# Side-chain choices in a minibinder for the toxin RelE

The target was the addiction module toxin RelE from Bacteroidota: MRKYSLNLSTHIPTSTKIDVFELCIDNESIFEGFYDEIISEGNKSVISDLVKAIKIVEDTANLQRRPSTKFRQLNVTKIKEKVYEAKCGIIRIYLFHEENLGRVIITGGKKDNQTKDIKSITKTITDYTNGKK

The starting design was a 91-residue minibinder: MTDLLRAFLEAIEAGPEAVHRFFSRREGGRYVPRGRLLIFSSEDLASAALARVVARHPEFRFEAEYFIVDDDDADGPPRVILYLRGTRLNQ

Computed backbone of the complex, before any changes:
Amino acid sequence: MRKYSLNLSTHIPTSTKIDVFELCIDNESIFEGFYDEIISEGNKSVISDLVKAIKIVEDTANLQRRPSTKFRQLNVTKIKEKVYEAKCGIIRIYLFHEENLGRVIITGGKKDNQTKDIKSITKTITDYTNGKK
Amino acid sequence: MTDLLRAFLEAIEAGPEAVHRFFSRREGGRYVPRGRLLIFSSEDLASAALARVVARHPEFRFEAEYFIVDDDDADGPPRVILYLRGTRLNQ
């Protein structure tokens, strides 16, 4: 049985104007799994892109504007939550805004998997929301 | 300061078991090594953190690599990433 929970992100300072969480299944962050995979692959350019994408999440949590080429709302029609994408190079970080709480990083992904990733995160948000009831 | 950097500094002070846990993750029923990206505002700060963990924990071998992240959109100075991996030495 899956148990969803939220932990404050270890990658984002606690001083941001909007709190940033990471979605967890059974107390393990989904994003940390992606993060660890990118590091283990050892490609310095992709690791740099990951760090830059994380910085975009931090900056927007401080209410700094970024161009839509870096940070944008995704057009997801099956759910009411606002879903966002932070991107740099081939790295994408997907997050949603949770009312009265802040932003929740769902996971990361690579550019080539984006269509599949958006379907998967939409299901994940739905499951998380239903599990809160 | 990020929670990851705080956790690193706390692990240094807590001792070798905490350092081992910081650089490991569970995969199934076993520990596997895990690299960490620690982000600093300067190379001097990153070097000081590395020197501190090396000095306090001679029972570990540390592999370290630095790289600079210069973000065109950011207003601040470039950031320094310390990639760090620690494994316990046999004695």

No binder described here was made or assayed, so every structure and outcome is a prediction.

The site centered on a hydrophobic patch on the target's helices, formed by Tyr35, Ile39, Ile47 and Val51 and covered by the binder's strands. Around it lay the target's acidic Asp36 and basic Lys44, Lys52, Lys55 and Lys70. The binder's N-terminus met a target loop around Thr10.

## 1. Arg25→His + Leu37→Arg

Both binder residues sat on strands: Arg25 formed a salt bridge with target Asp36, and Leu37 rested against target Tyr35, Ile39 and Ile47. The variant scored far below the starting design, which was kept.

No reliable bound arrangement emerged. Forcing a charge into the hydrophobic patch was a plausible cause, though the replacement at position 25 may have contributed.

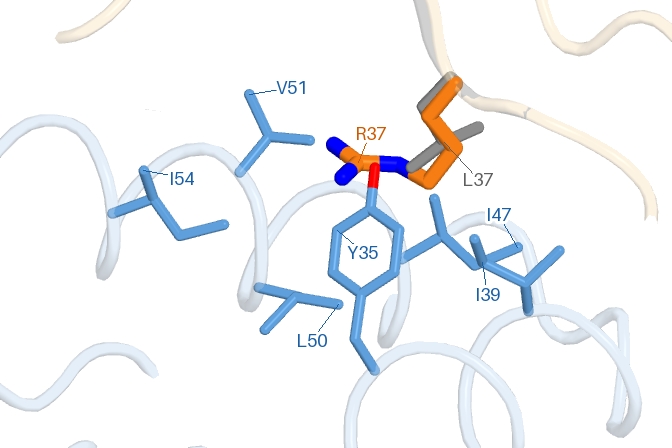
Leu37→Arg, overlaid on the earlier pose near target Tyr35, Ile39 and Ile47, with the old side chain gray, the new one orange and target residues blue. Here and below, any dashes link polar atoms that lie close in one sampled model; the description keeps to bonds found in a majority of the models.

## 2. Asp3→Arg

Asp3, in the binder's first helix, touched target Thr10. Its replacement scored far above the start and became the best design so far.

Arg3 lay against target Leu8, Thr10 and Thr14, hydrogen-bonded to the backbone of Ser9 and Ile12, and paired backbone to backbone with Thr10. Binder Arg25 lost its bridge to target Asp36. Either the added contacts or the removal of an acid beside this loop could have helped; this comparison could not separate them.

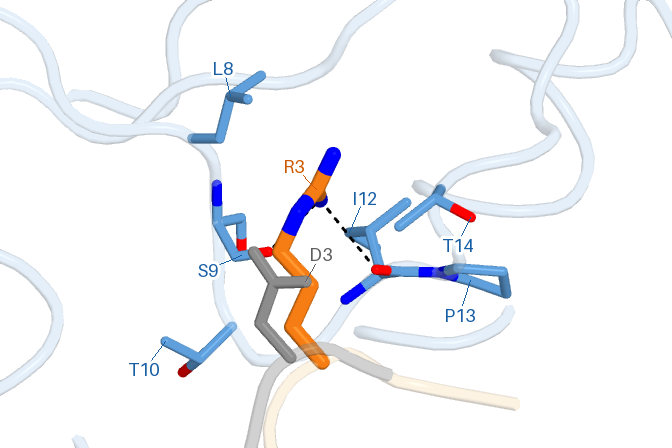
Asp3→Arg beside target Leu8, Ser9, Thr10, Ile12 and Thr14.

## 3. Phe67→Glu + Asp71→Glu

Phe67, on the binder's fourth strand, contacted target Ile47, while loop residue Asp71 paired with target Arg66. This variant scored below the best design so far and was dropped.

Glu67 met target Lys44 instead, and Glu71 only grazed target Lys52. Binder Val69 also lost target Val51. New salt bridges from binder Asp72 to target Lys52 and Lys70 apparently could not make up for the lost hydrophobic packing.

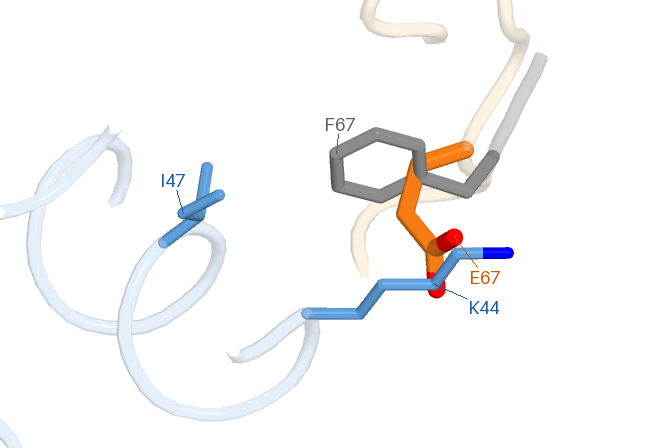
Phe67→Glu with target Lys44 and Ile47.

## 4. Arg34→Tyr + Ile81→Tyr

The binder's loop residue Arg34 bridged to target Glu32 and Asp36, and Ile81, on its fifth strand, touched target Val51. The pair scored far below the best design so far and was discarded.

Tyr34 hydrogen-bonded to both acids, Tyr81 still reached Val51, and binder Arg3 lost hydrogen bonds to target Ser9 and Thr10. Lost charge pairing, extra bulk at the central patch, or both may have been responsible.

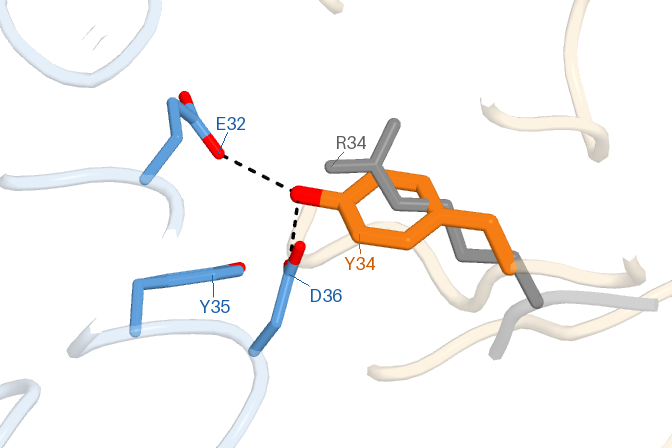
Arg34→Tyr with target Glu32, Tyr35 and Asp36.

## 5. Ile81→Glu

Here binder Ile81, the neighbor of target Val51, was replaced alone. The result scored far below the best design so far, so isoleucine stayed.

The binder could not be placed with confidence. A carboxylate is costly to bury against a nonpolar surface, which probably explained the drop.

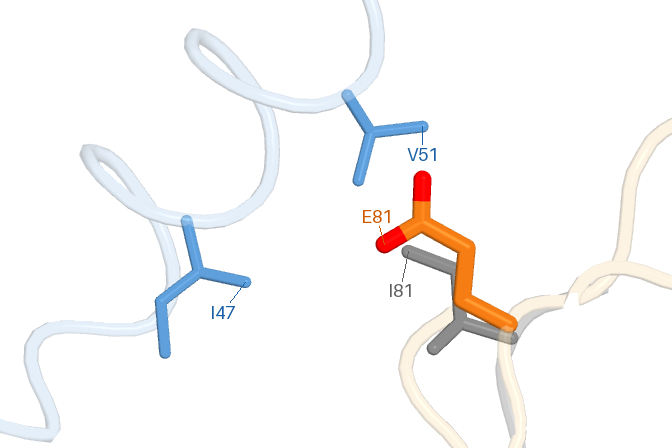
Ile81→Glu, overlaid on the earlier pose beside target Ile47 and Val51.

## 6. Thr2→Ser + Arg6→Glu

Near the binder's N-terminus, Thr2 leaned on target His11, and helical Arg6 brushed target Thr14. Scoring below the best design so far, the variant was set aside.

Ser2 made only faint contact, Glu6 made no lasting one, and binder Arg3 lost its hydrogen bond to target Ile12. Removing threonine's methyl group or adding an acid may have loosened the fit against the target loop.

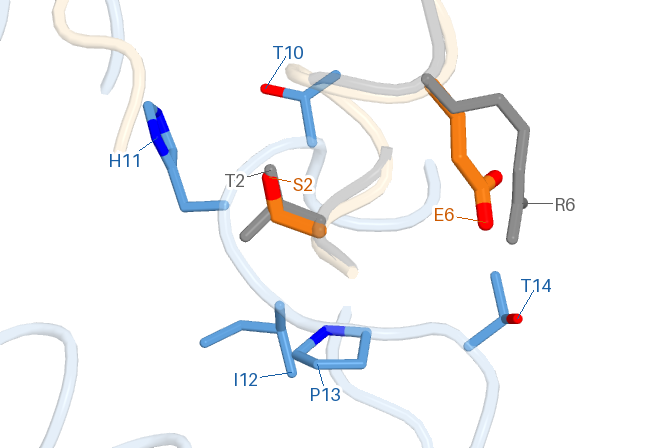
Thr2→Ser + Arg6→Glu near target Thr10, His11, Pro13 and Thr14.

## 7. Arg6→Gln + Ala7→Gln

In the binder's first helix, Arg6 lightly touched target Thr14, and Ala7 had no consistent partner. The variant scored about level with the best design so far and was not adopted.

Gln6 held no stable contact, and Gln7 skimmed target Thr10. Both positions seemed peripheral enough to tolerate a neutral polar side chain.

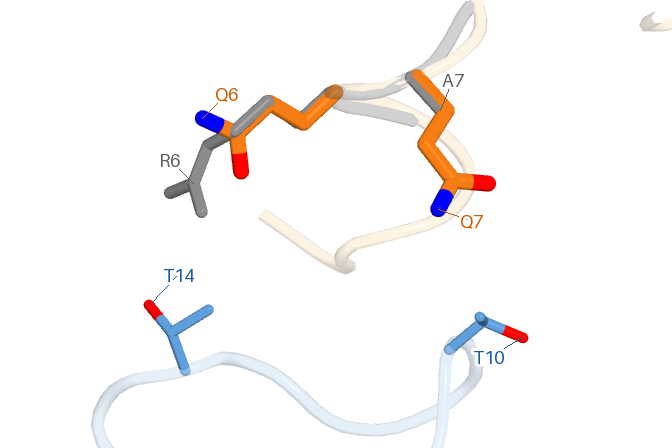
Arg6→Gln + Ala7→Gln near target Thr10 and Thr14.

## 8. Asp73→Gln

Asp73, in a binder loop, formed a salt bridge with target Arg66. Glutamine scored below the best design so far, and aspartate was retained.

Gln73 had only glancing contact with target Arg66, Pro67 and Lys70. This basic region likely preferred a negative charge, which an amide cannot supply.

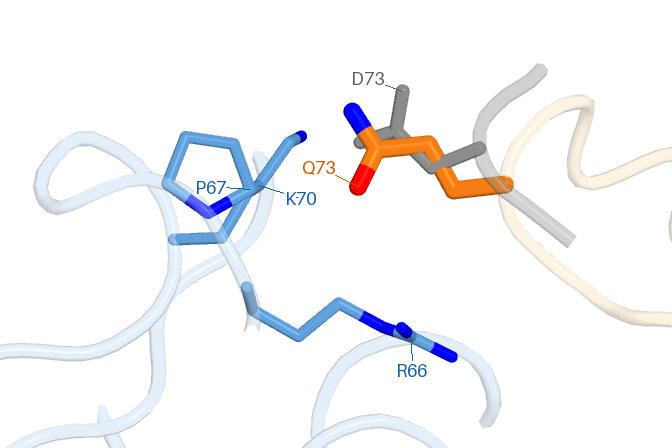
Asp73→Gln with target Arg66, Pro67 and Lys70.

## 9. Arg3→Glu + Phe67→Val

Binder Arg3 ran along the target from Leu8 to Thr14, and binder Phe67 covered target Ile47. Together the replacements scored far below the best design so far, and neither was kept.

There was no dependable pose to inspect. An acid at position 3 was a reasonable suspect, given variant 2, but shrinking position 67 could also have cost packing.

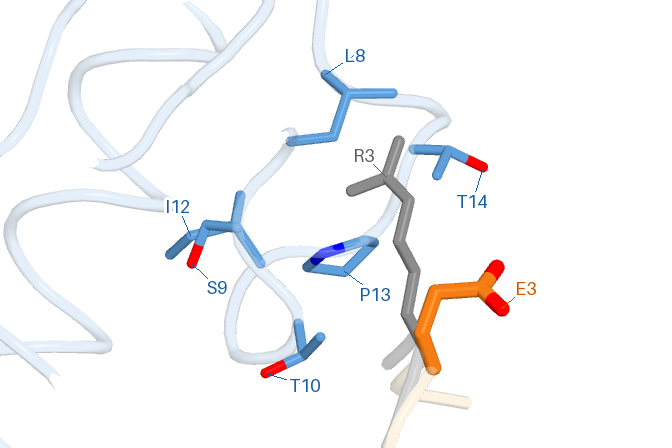
Arg3→Glu beside target Leu8, Thr10, Ile12 and Thr14.

## 10. Val19→Leu

Val19, in the binder's second helix, had no persistent contact with RelE. Leucine scored about the same as the best design so far, so valine remained.

Leu19 found no target partner either, as expected for a conservative replacement away from the interface.

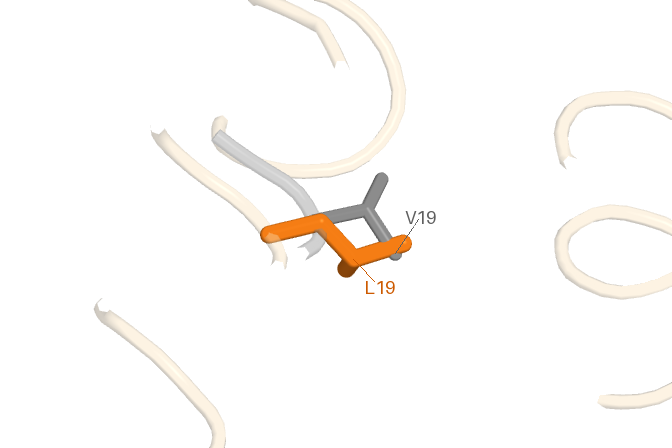
Val19→Leu, with no target residue close enough to draw.

## 11. Ala7→Arg + Asp75→Pro

Neither the binder's helical Ala7 nor its loop residue Asp75 steadily touched the target. This variant scored above the best design so far, and both replacements were carried forward.

Arg7 just reached target Thr10. Pro75 settled against target Asp59 and made a backbone hydrogen bond to target Lys55. Proline may have stiffened the loop while removing a charge near Asp59, although neither replacement was tried alone.

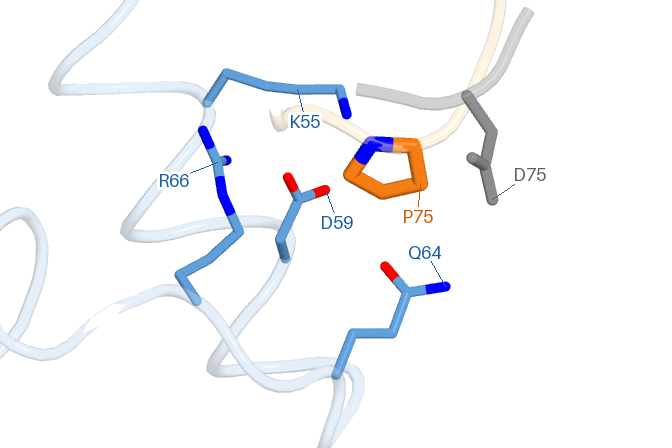
Asp75→Pro with target Lys55, Asp59, Gln64 and Arg66.

## 12. Asp71→Tyr + Pro75→Ile

In that binder loop, Asp71 now touched target Lys52 and bridged to Arg66 and Lys70, while Pro75 met target Lys55 and Asp59. The variant scored far below the best design so far and went no further.

Tyr71 lay against target Val51, Lys52 and Lys55, and Ile75 against target Arg66. The new packing probably failed to offset losing the salt bridges, proline's rigidity, or both.

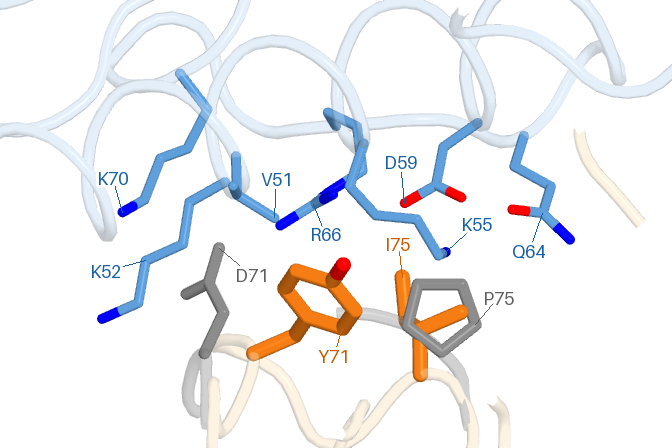
Asp71→Tyr + Pro75→Ile among target Val51, Lys52, Lys55, Asp59, Arg66 and Lys70.

## 13. Ile81→Val + Tyr83→Asn

On the binder's fifth strand, Ile81 contacted target Val51 and Tyr83 contacted target Ile39. The combination scored above the best design so far and took its place.

Val81 kept its partner, while Asn83 only brushed target Ile39 and Ile47. Binder Leu37 gained a backbone hydrogen bond to target Tyr35, and binder Phe67 reached target Ser48. The smaller side chains may together have let neighboring strands sit closer to the target.

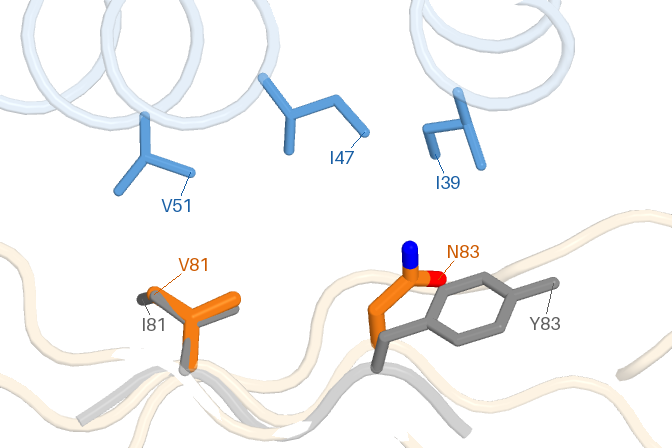
Ile81→Val + Tyr83→Asn with target Ile39, Ile47 and Val51.

## 14. Arg25→Lys

Arg25, on the binder's first strand, by now made only slight contact with target Asp36. Lysine scored on a par with the best design so far and was not retained.

Lys25 formed a salt bridge with Asp36, but binder Arg34 lost its bridge to target Glu32. The two effects may have canceled.

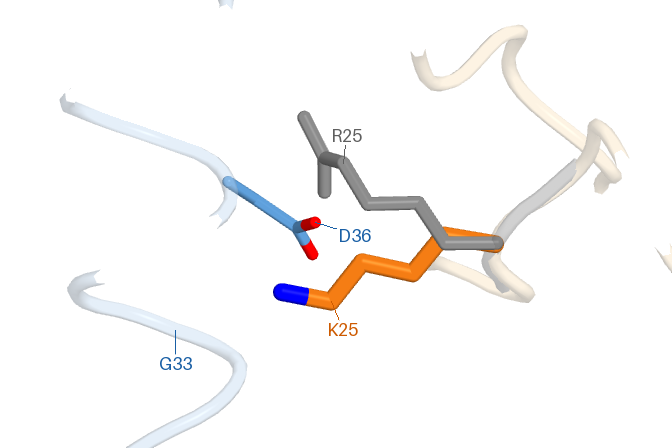
Arg25→Lys with target Gly33 and Asp36.

## 15. Arg34→Lys

The binder's loop residue Arg34 still paired with target Glu32 and Asp36. With lysine, the variant scored below the best design so far, so arginine stayed.

Lys34 kept both salt bridges and also pressed against Asp36, so the contacts did not explain the drop. Arginine's broad guanidinium group might span two acids with better geometry.

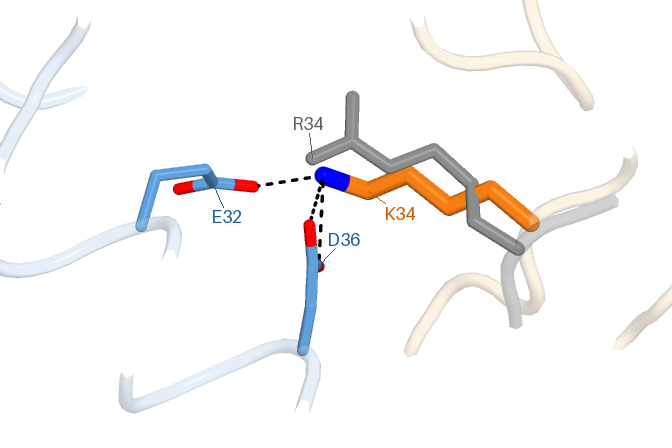
Arg34→Lys with target Glu32 and Asp36.

## 16. Arg3→Leu

Binder Arg3 touched target Leu8, Thr10 and Thr14 and hydrogen-bonded to the nearby target backbone. Leucine scored roughly even with the best design so far, which stayed unchanged.

Leu3 kept only the packing and backbone pairing with target Thr10. Arginine's other contacts therefore looked dispensable, suggesting that variant 2 had gained mainly by removing the acid and allowing that backbone pairing.

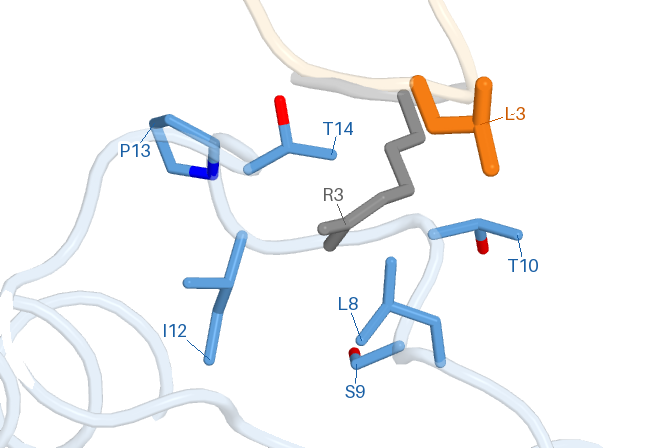
Arg3→Leu beside target Leu8, Ser9, Thr10, Ile12 and Thr14.

## The final design and what RelE wants from a binder

The best design overall was variant 13: MTRLLRRFLEAIEAGPEAVHRFFSRREGGRYVPRGRLLIFSSEDLASAALARVVARHPEFRFEAEYFIVDDDDAPGPPRVVLNLRGTRLNQ

It carried Asp3→Arg + Ala7→Arg + Asp75→Pro + Ile81→Val + Tyr83→Asn and scored far above the start, with a confidently predicted interface.

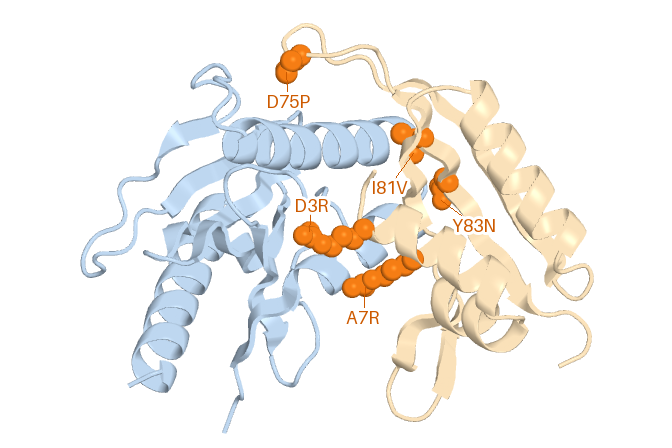
The final complex, with the target pale blue, the binder pale orange and side chains that differ from the start as orange spheres.

At the center, the predictions favored nonpolar side chains at binder positions 37, 39, 67, 69 and 81, covering target Tyr35, Ile39, Ile47 and Val51. Compact residues at binder positions 81 and 83 did well together.

Around that patch, they favored complementary charges: binder Arg34 against target Glu32 and Asp36, and binder Asp71 and Asp73 against target Arg66 and Lys70. Binder Pro75, introduced together with Arg7, rested on target Asp59 and Gln64. Binder positions 3 and 4 paired with the backbone of target Thr10, and either arginine or leucine served at position 3.

The predictions argued against acids at binder positions 3 and 81, neutralizing Asp73, and replacing Arg34, even with lysine. Less certainly, because the evidence came from paired replacements, they disfavored charges at binder positions 37 and 67 and tyrosine at 71 or 81.